# A nanobody against the Terrabacteria pathogenicity locus protein

The target is the pathogenicity locus protein from the Terrabacteria group, or possibly one domain of it.

Target sequence: MKSDLQVIPGIGKNMAQHLINAGYPTVESLKKQDPEEIYLKDCVNMGEKVDRCALYVYRLAVHYANHDGVLPQDKQNWWDWKDN

Starting nanobody, numbered sequentially along the chain: QVKLEESGGGLVQAGGSLRLSCAASGRTSSIYLTGWFRQTPGKERELVAAILRSSGTGHYADSVKGRFTISRDNAKSTVYLQMNSLKPEDTAVYYCAAGEEVMEFDYWGPGTQVTVSS

In silico complex, binder last:
């Protein structure tokens, strides 16, 4: 695995593997992606609904990728992305 | 409220094709997610395909990838499942389901039987 995904706040080893399996192996691969499509693909790959907190993490992750690692001041944690 | 009704099921020989339709009525503008599930007796429902209104991109379980295609006709409020190269293992009751958020299936159709004979 040559992934830099774990630099993203809220992405640990397990979630990085989910993203790799869904076809998003790097921070670069997350640019301009739709977090809900990522979450849907993750769920379909797992054959079950992944915990919805993963969607919030994916919202953060896509923003992180699109903005060179800069997150909004009021949305520094994955739980701040519950409402997008 | 939203109502879903499947059509297009039936008996088909292995290697054949069927096209399922899922017609939505009621407050259809609230539908964001539509998916197709299937269930064989004694087993849990299996999500085989799903599509979001925002992209139109189909997502598929490995068991049907390359053989099934999900698509949406927004003008008719209808979602389709094109099933090609059918196998006896595809025999199941197929359910259309829909929701207002990703991976939340709030509305379900009554199901349509698909039987693939060898």
């Amino acid at each position: 695995m040559k992934s830099d995904l774990q630099v993203i706040p809220g992405i640990g080893k397990n979630m990085a593997q989910h993203l790799i399996n869904a076809g998003y192996p790097t921070v670069e691969s997350l640019k301009k992606q739709d977090p809900e499509e990522i979450y849907l693909k993750d769920c379909v790959n797992m054959g079950e609904k992944v915990d919805r907190c993963a969607l919030y993490v994916y919202r953060l992750a896509v923003h992180y990728a699109n903005h060179d690692g800069v997150l909004p001041q009021d949305k520094q944690n994955w739980w701040d992305w519950k409402d997008n | 409220q939203v109502k879903l009704e499947e059509s297009g099921g039936g008996l088909v020989q292995a290697g054949g094709s069927l096209r399922l339709s899922c017609a939505a009525s009621g407050r259809t503008s609230s539908i964001y997610l539509t998916g197709w599930f299937r269930q064989t007796p004694g087993k849990e429902r299996e999500l085989v395909a799903a599509i979001l209104r925002s992209s139109g991109t189909g997502h598929y379980a490995d068991s049907v990838k390359g053989r099934f295609t999900i698509s949406r006709d927004n003008a008719k409020s209808t979602v389709y499942l094109q099933m090609n190269s059918l196998k006896p293992e595809d025999t199941a009751v197929y359910y259309c389901a829909a929701g207002e958020e990703v991976m939340e299936f709030d509305y379900w159709g009554p199901g349509t039987q698909v039987t693939v004979s060898s």

All structures here, and all verdicts on whether an edit strengthens, weakens or maintains binding, come from computation rather than measurement.

## CDR2 and CDR3 around the target's Leu40

Step 1 makes Ala50→Leu/Thr57→Asn in the binder's CDR2. Ala50 packs against the target's Leu40, while Thr57 only grazes its Glu37. Computed binding goes down sharply, and the starting sequence remains the working design. The variant has no reliable bound structure. Leucine may be too bulky for the space beside Leu40, though the two edits cannot be separated.

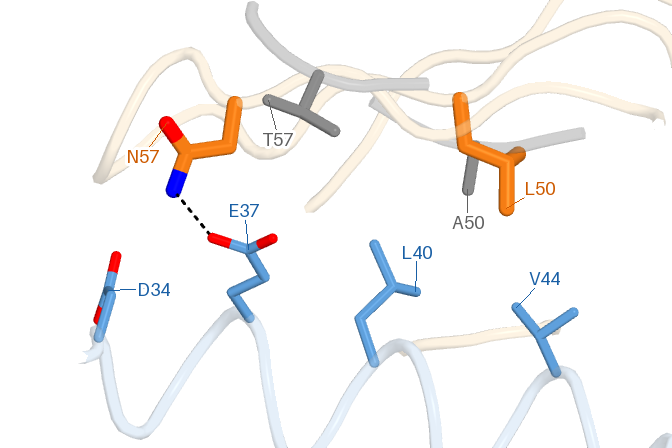
Ala50→Leu/Thr57→Asn near the target's Glu37 and Leu40, with old side chains in gray, new ones in orange and target residues in blue. Throughout, dashed lines are the polar contacts of just the one model drawn; only those that persist from model to model count as bonds in the text.

Step 2 tries Val102→Leu/Glu104→Asp in CDR3. Val102 rests on the target's Glu36, Tyr39 and Leu40 and makes a backbone hydrogen bond to its Arg52. Glu104 forms salt bridges with the target's Lys49 and Arg52. Predicted affinity falls steeply, and the pair is dropped. The binding position becomes uncertain. Aspartate keeps the charge but is one carbon shorter, so it may struggle to reach both partners.

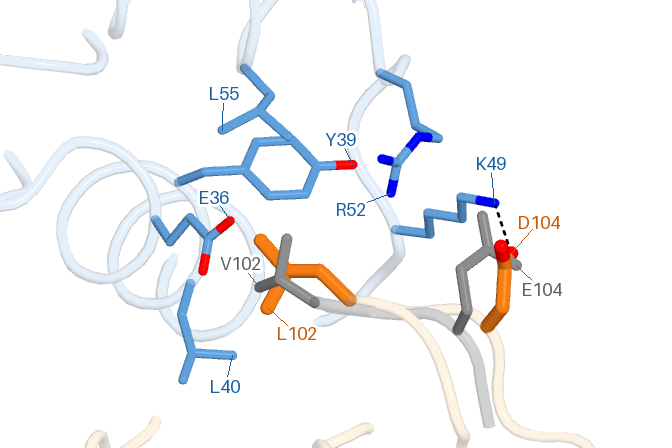
Val102→Leu/Glu104→Asp beside the target's Tyr39, Lys49 and Arg52.

Step 3 returns to CDR2 with Leu52→Tyr/Ser54→Val. Leu52 lies across the target's Glu36, Glu37 and Leu40, and Ser54 brushes its Asp34 and Glu37. The pair is expected to reduce affinity greatly and is discarded. No convincing complex emerges. A rigid ring may fit this helical surface poorly, or valine may suit the acidic surroundings less well than serine.

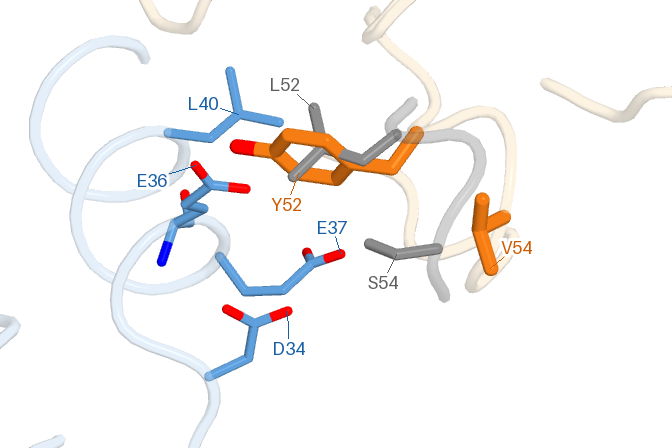
Leu52→Tyr/Ser54→Val, laid onto the earlier design's pose, near the target's Asp34, Glu36, Glu37 and Leu40.

Step 4, Leu52→Glu/Val102→Arg, puts charges on two binder positions that both pack against the target's Glu36 and Leu40. Computed binding again goes far down, leaving the working design unchanged. With no dependable structure, the likely reasons come from chemistry: the new glutamate would face two target glutamates, and the new arginine would sit near the target's Arg52.

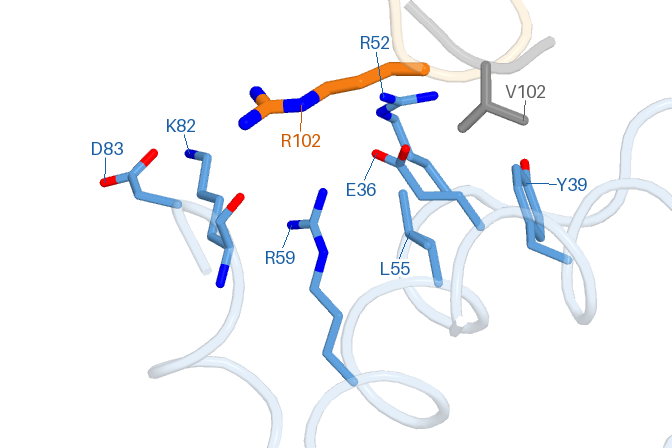
Val102→Arg, laid onto the earlier design's pose, among the target's Glu36, Tyr39 and Arg52.

## CDR1 and CDR3 near the target's Glu36 and Arg52

Step 5 is Thr34→Ser, at a CDR1 position with no steady target contact. Predicted affinity rises, and Ser34 joins the working design. Serine makes no steady contact either, so the interface does not explain the gain. Removing a methyl group may let the nearby loops settle differently.

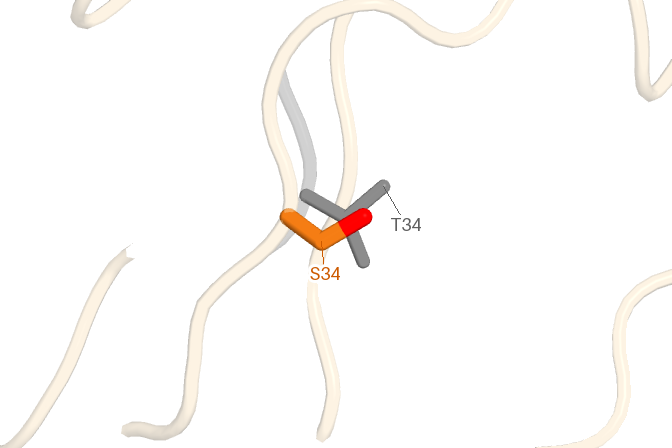
Thr34→Ser, with no target residue close enough to be drawn.

Step 6 repeats Val102→Leu/Glu104→Asp, now alongside Ser34. As before, Val102 packs on the target's Glu36, Tyr39 and Leu40, and Glu104 bridges its Lys49 and Arg52. Predicted affinity falls just as clearly, by a wide margin, and the pair is set aside. Once more the binder cannot be placed with confidence, so Ser34 does not rescue this combination.

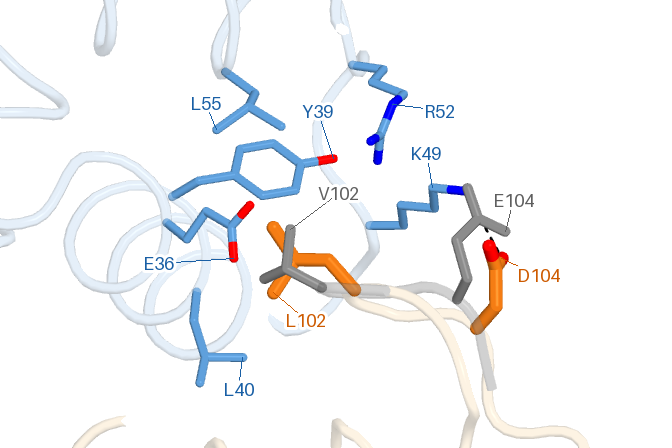
Val102→Leu/Glu104→Asp near the target's Glu36, Tyr39, Lys49 and Arg52.

Step 7 combines Leu33→Trp/Val102→Leu. The binder's Leu33, in CDR1, hardly reaches the target's Leu40, one of the residues Val102 packs on. This pair is expected to enhance affinity, and both edits are kept. Trp33 remains marginal, while Leu102 gives up Leu40 but retains Glu36, Tyr39 and the backbone bond to Arg52. The binder's framework Leu47 now packs on the target's Cys43 and Gly47, with a backbone hydrogen bond to the latter. Meanwhile, the binder's Leu52, Ser55 and His59 lose packing on Glu36, Glu37 and Val44, respectively.

The binder seems to have shifted, and the framework contacts may account for the gain, though neither edit can take the credit alone. Leucine is evidently tolerated at 102 here, which casts suspicion on Asp104 in steps 2 and 6.

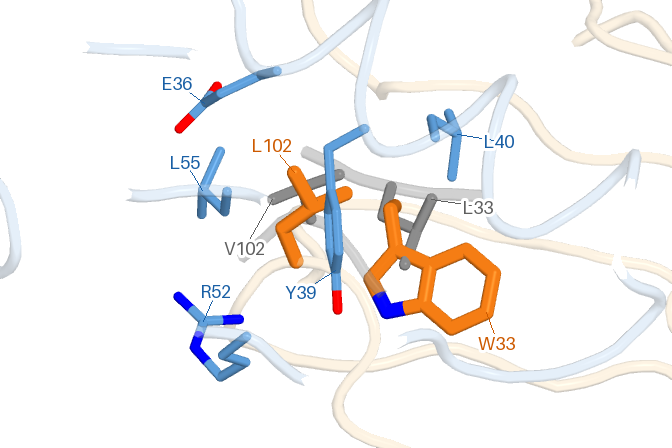
Leu33→Trp/Val102→Leu beside the target's Glu36, Tyr39, Leu40 and Arg52.

Step 8 makes Glu104→Asp/Asp106→Gly in CDR3. Glu104 now pairs only with the target's Lys49, and Asp106 has no steady partner. Computed binding goes down, so neither edit stays. Asp104 preserves the salt bridge, Gly106 makes no lasting contact, and the binder's His59 regains the target's Val44. These contacts do not explain the loss. The shorter acid may pair less comfortably, or glycine may loosen the loop.

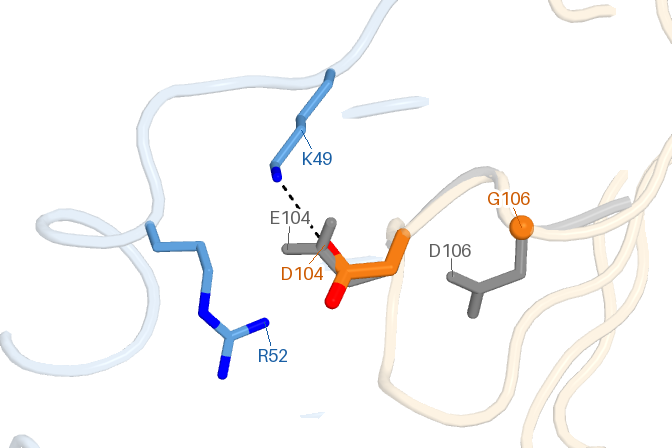
Glu104→Asp/Asp106→Gly near the target's Lys49 and Arg52.

Step 9 is Tyr32→His/Gly56→Asn. Tyr32, in CDR1, packs on the target's Glu36 and hydrogen-bonds to it, whereas Gly56, in CDR2, has no regular contact. Predicted affinity rises, and the working design takes both edits. His32 keeps the hydrogen bond without the packing, Asn56 finds no steady partner, and the binder's Leu52 recovers its contact with Glu36. The smaller ring may leave more room around that glutamate, although Asn56 could contribute indirectly.

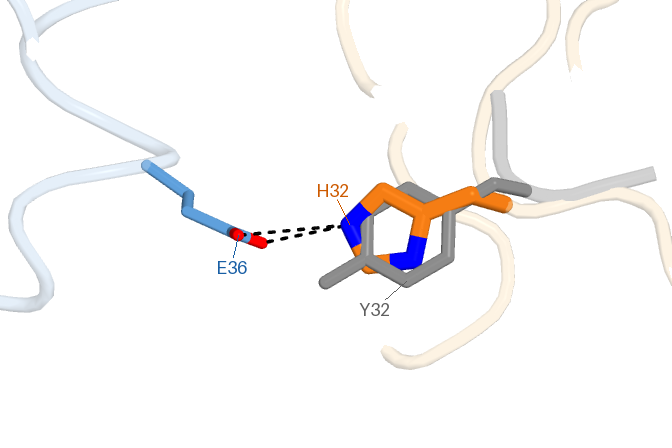
Tyr32→His next to the target's Glu36.

Step 10, Leu102→Ala, trims a binder residue that packs on the target's Glu36 and Tyr39 and bonds through its backbone to Arg52. Computed binding goes up, and alanine is carried forward. The packing at 102 disappears, but the backbone bond survives and other binder residues gain. His32 packs on Glu36, Met103 adds a backbone hydrogen bond to Lys49, and Glu104 bridges to Arg52 again. A small side chain probably lets CDR3 sit closer, trading local packing for better contacts along the loop.

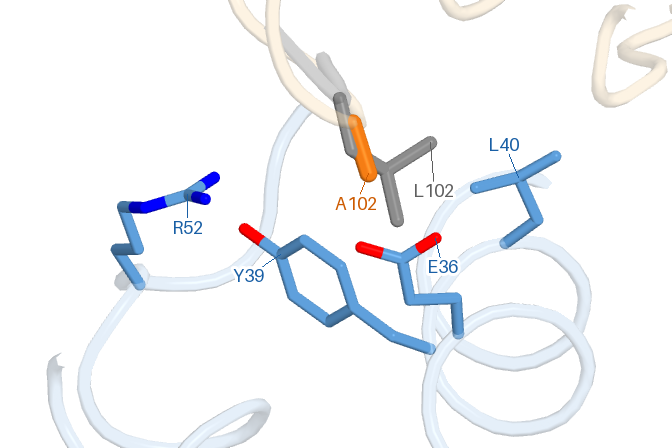
Leu102→Ala facing the target's Glu36, Tyr39, Leu40 and Arg52.

## CDR2 along the target's Glu37 and Leu40

Step 11 tries His59→Ser. The binder's His59 hydrogen-bonds to the target's Glu37 and packs on Glu37, Leu40 and Lys41. The edit is expected to reduce affinity substantially, so histidine stays. Ser59 packs only on Lys41 and Val44, and the hydrogen bond is gone. A like-charge approach between the binder's Lys65 and the target's Lys41 also disappears, without making up the loss. Serine is probably too short to provide histidine's combination of polar reach and packing surface.

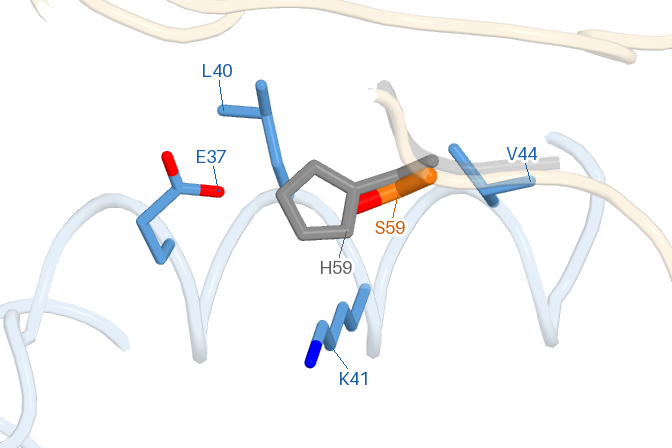
His59→Ser beside the target's Glu37, Leu40, Lys41 and Val44.

Step 12 pairs Ala50→Ile/Phe105→Trp. Ala50 sits against the target's Leu40, and Phe105, in CDR3, against its Lys49. Predicted affinity falls a long way, and neither edit is adopted. The complex is too uncertain to show new contacts. Both residues grow, so crowding at either site is plausible.

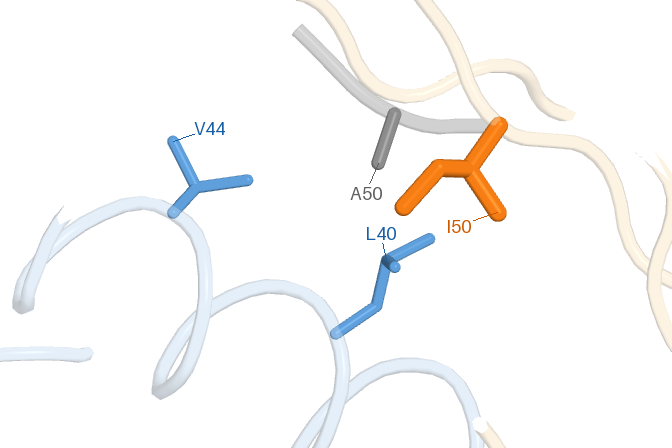
Ala50→Ile near the target's Leu40 and Val44.

Step 13 makes Ile51→Phe, at a CDR2 position that only skims the target's Leu40. Computed binding goes down, and isoleucine is retained. Phe51 engages Leu40 no better, while the binder's His59 loses its packing on Glu37. The larger ring may disturb the loop from within.

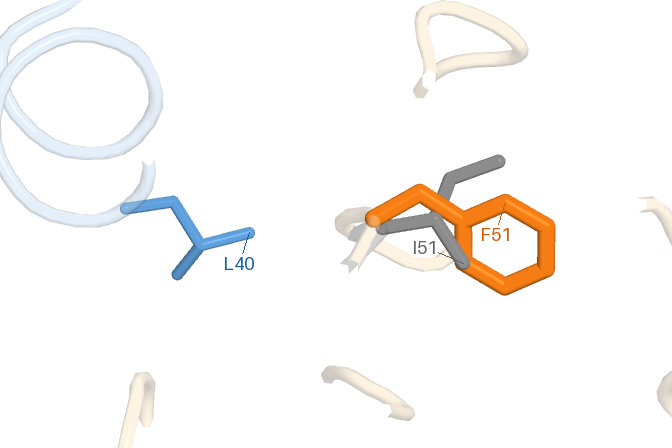
Ile51→Phe near the target's Leu40.

Step 14 is Leu52→Arg, replacing the binder side chain that spans the target's Glu36, Glu37 and Leu40. A large fall in predicted affinity follows, and leucine stays. No trustworthy binding position is found, even though arginine complements the nearby acids in charge. Together with the tyrosine and glutamate variants, this suggests that the site needs a compact nonpolar group against Leu40 and the carbon stems of the glutamates.

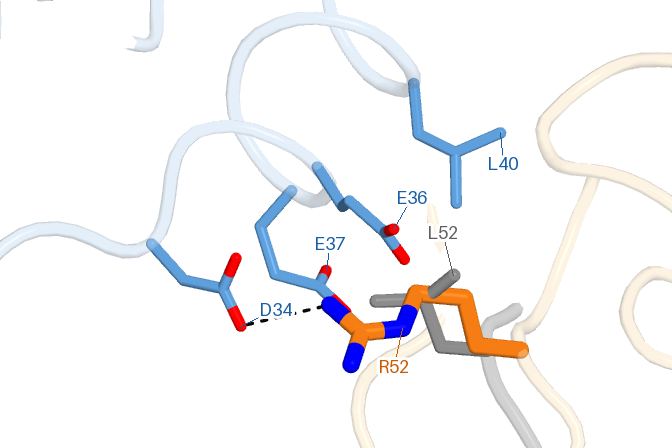
Leu52→Arg among the target's Asp34, Glu36, Glu37 and Leu40.

Step 15 makes Ser55→Thr/Glu101→Ser. The binder's Ser55 hydrogen-bonds to the target's Glu37, and Glu101, in CDR3, forms a salt bridge with the target's Arg52. The pair is expected to reduce affinity and is not kept. Thr55 preserves the hydrogen bond and adds packing on Glu37, but His59 loses its own packing there, and Ser101 scarcely reaches Arg52. The binder's Lys65 also moves clear of Lys41. The missing salt bridge is the likeliest cost, though it is not tested alone.

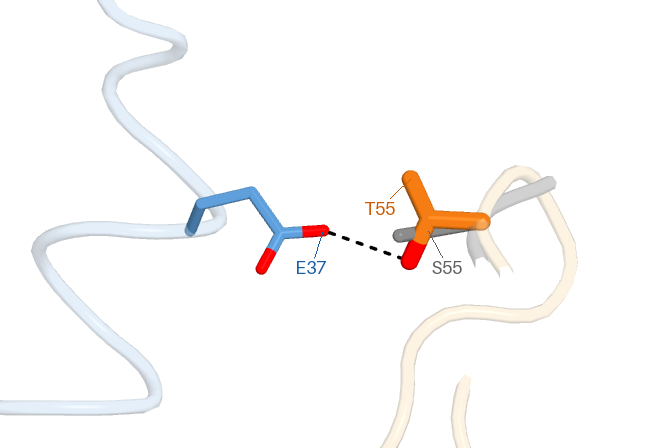
Ser55→Thr beside the target's Glu37.

Step 16 tests Ala50→Ile by itself, where the binder's alanine meets the target's Leu40. Computed binding goes down heavily, so Ala50 remains. Again there is no credible complex. This edit alone could account for step 12, leaving the effect of Trp105 unknown. With step 1, it suggests room for little more than a methyl group.

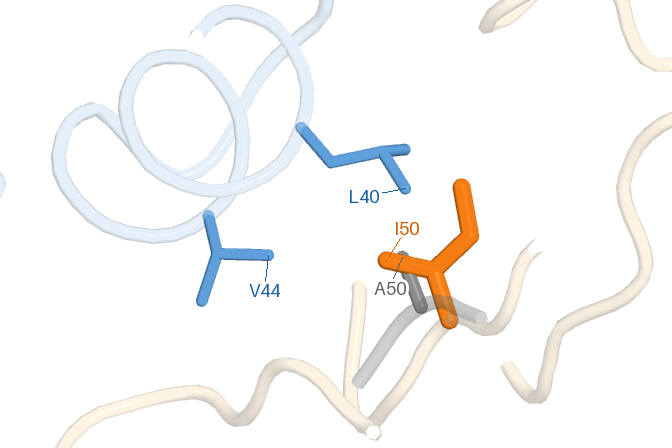
Ala50→Ile on its own, facing the target's Leu40 and Val44.

Step 17 tries Ser55→Tyr/Thr57→Ile. The binder's Ser55 hydrogen-bonds to the target's Glu37, which Thr57 touches only lightly. Predicted affinity falls sharply, and the working design is unchanged. The model cannot settle on a bound arrangement. Tyrosine may carry its hydroxyl too far to keep the bond, and isoleucine removes a polar group near the acid. Either could be responsible.

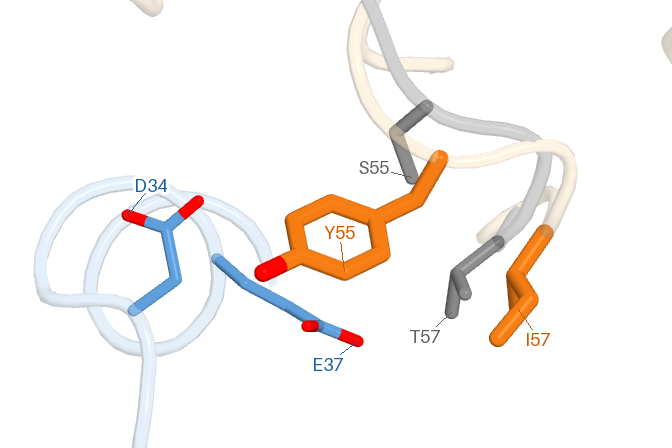
Ser55→Tyr/Thr57→Ile near the target's Asp34 and Glu37.

## The whole interface

The best design overall is the one from step 10, carrying Tyr32→His/Leu33→Trp/Thr34→Ser/Gly56→Asn/Val102→Ala relative to the start. Its predicted affinity is far higher than the starting design's, and its interface is modelled with confidence.

Final sequence: QVKLEESGGGLVQAGGSLRLSCAASGRTSSIHWSGWFRQTPGKERELVAAILRSSNTGHYADSVKGRFTISRDNAKSTVYLQMNSLKPEDTAVYYCAAGEEAMEFDYWGPGTQVTVSS

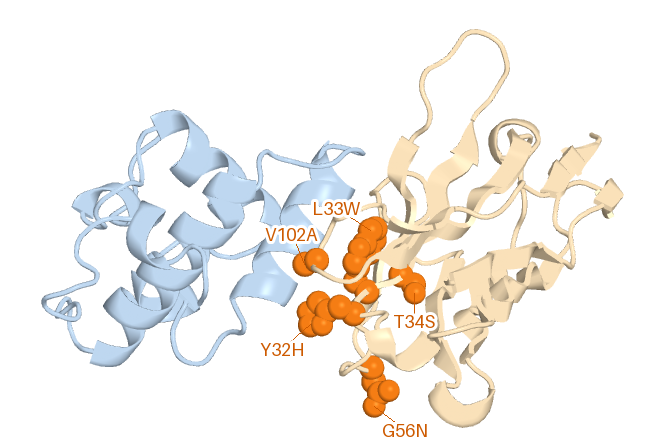
The final complex, with the target in pale blue, the binder in pale orange and side chains that differ from the start as orange spheres.

Around the target's Leu40, the predictions favor a close nonpolar fit: a tiny Ala50, a compact Leu52, and Met103, which also covers Tyr39, Cys43 and Lys49. Framework Leu47 extends this surface onto the target's Cys43, Val44 and Gly47.

The target's acids are best served by hydrogen-bonding side chains, with the binder's His32 on Glu36, and Ser55 and His59 on Glu37. Its basic Lys49 and Arg52 call for full-length glutamates at binder positions 101 and 104, with Phe105 packing on Lys49. A small residue at 102 appears to help CDR3 make its backbone hydrogen bonds.

The predictions argue against bulk at binder positions 50 and 51, charge or an aromatic ring at 52, and shortening His59. Less certainly, because these edits came in pairs, they disfavor shorter residues at 101 and 104, arginine at 102 and tyrosine at 55.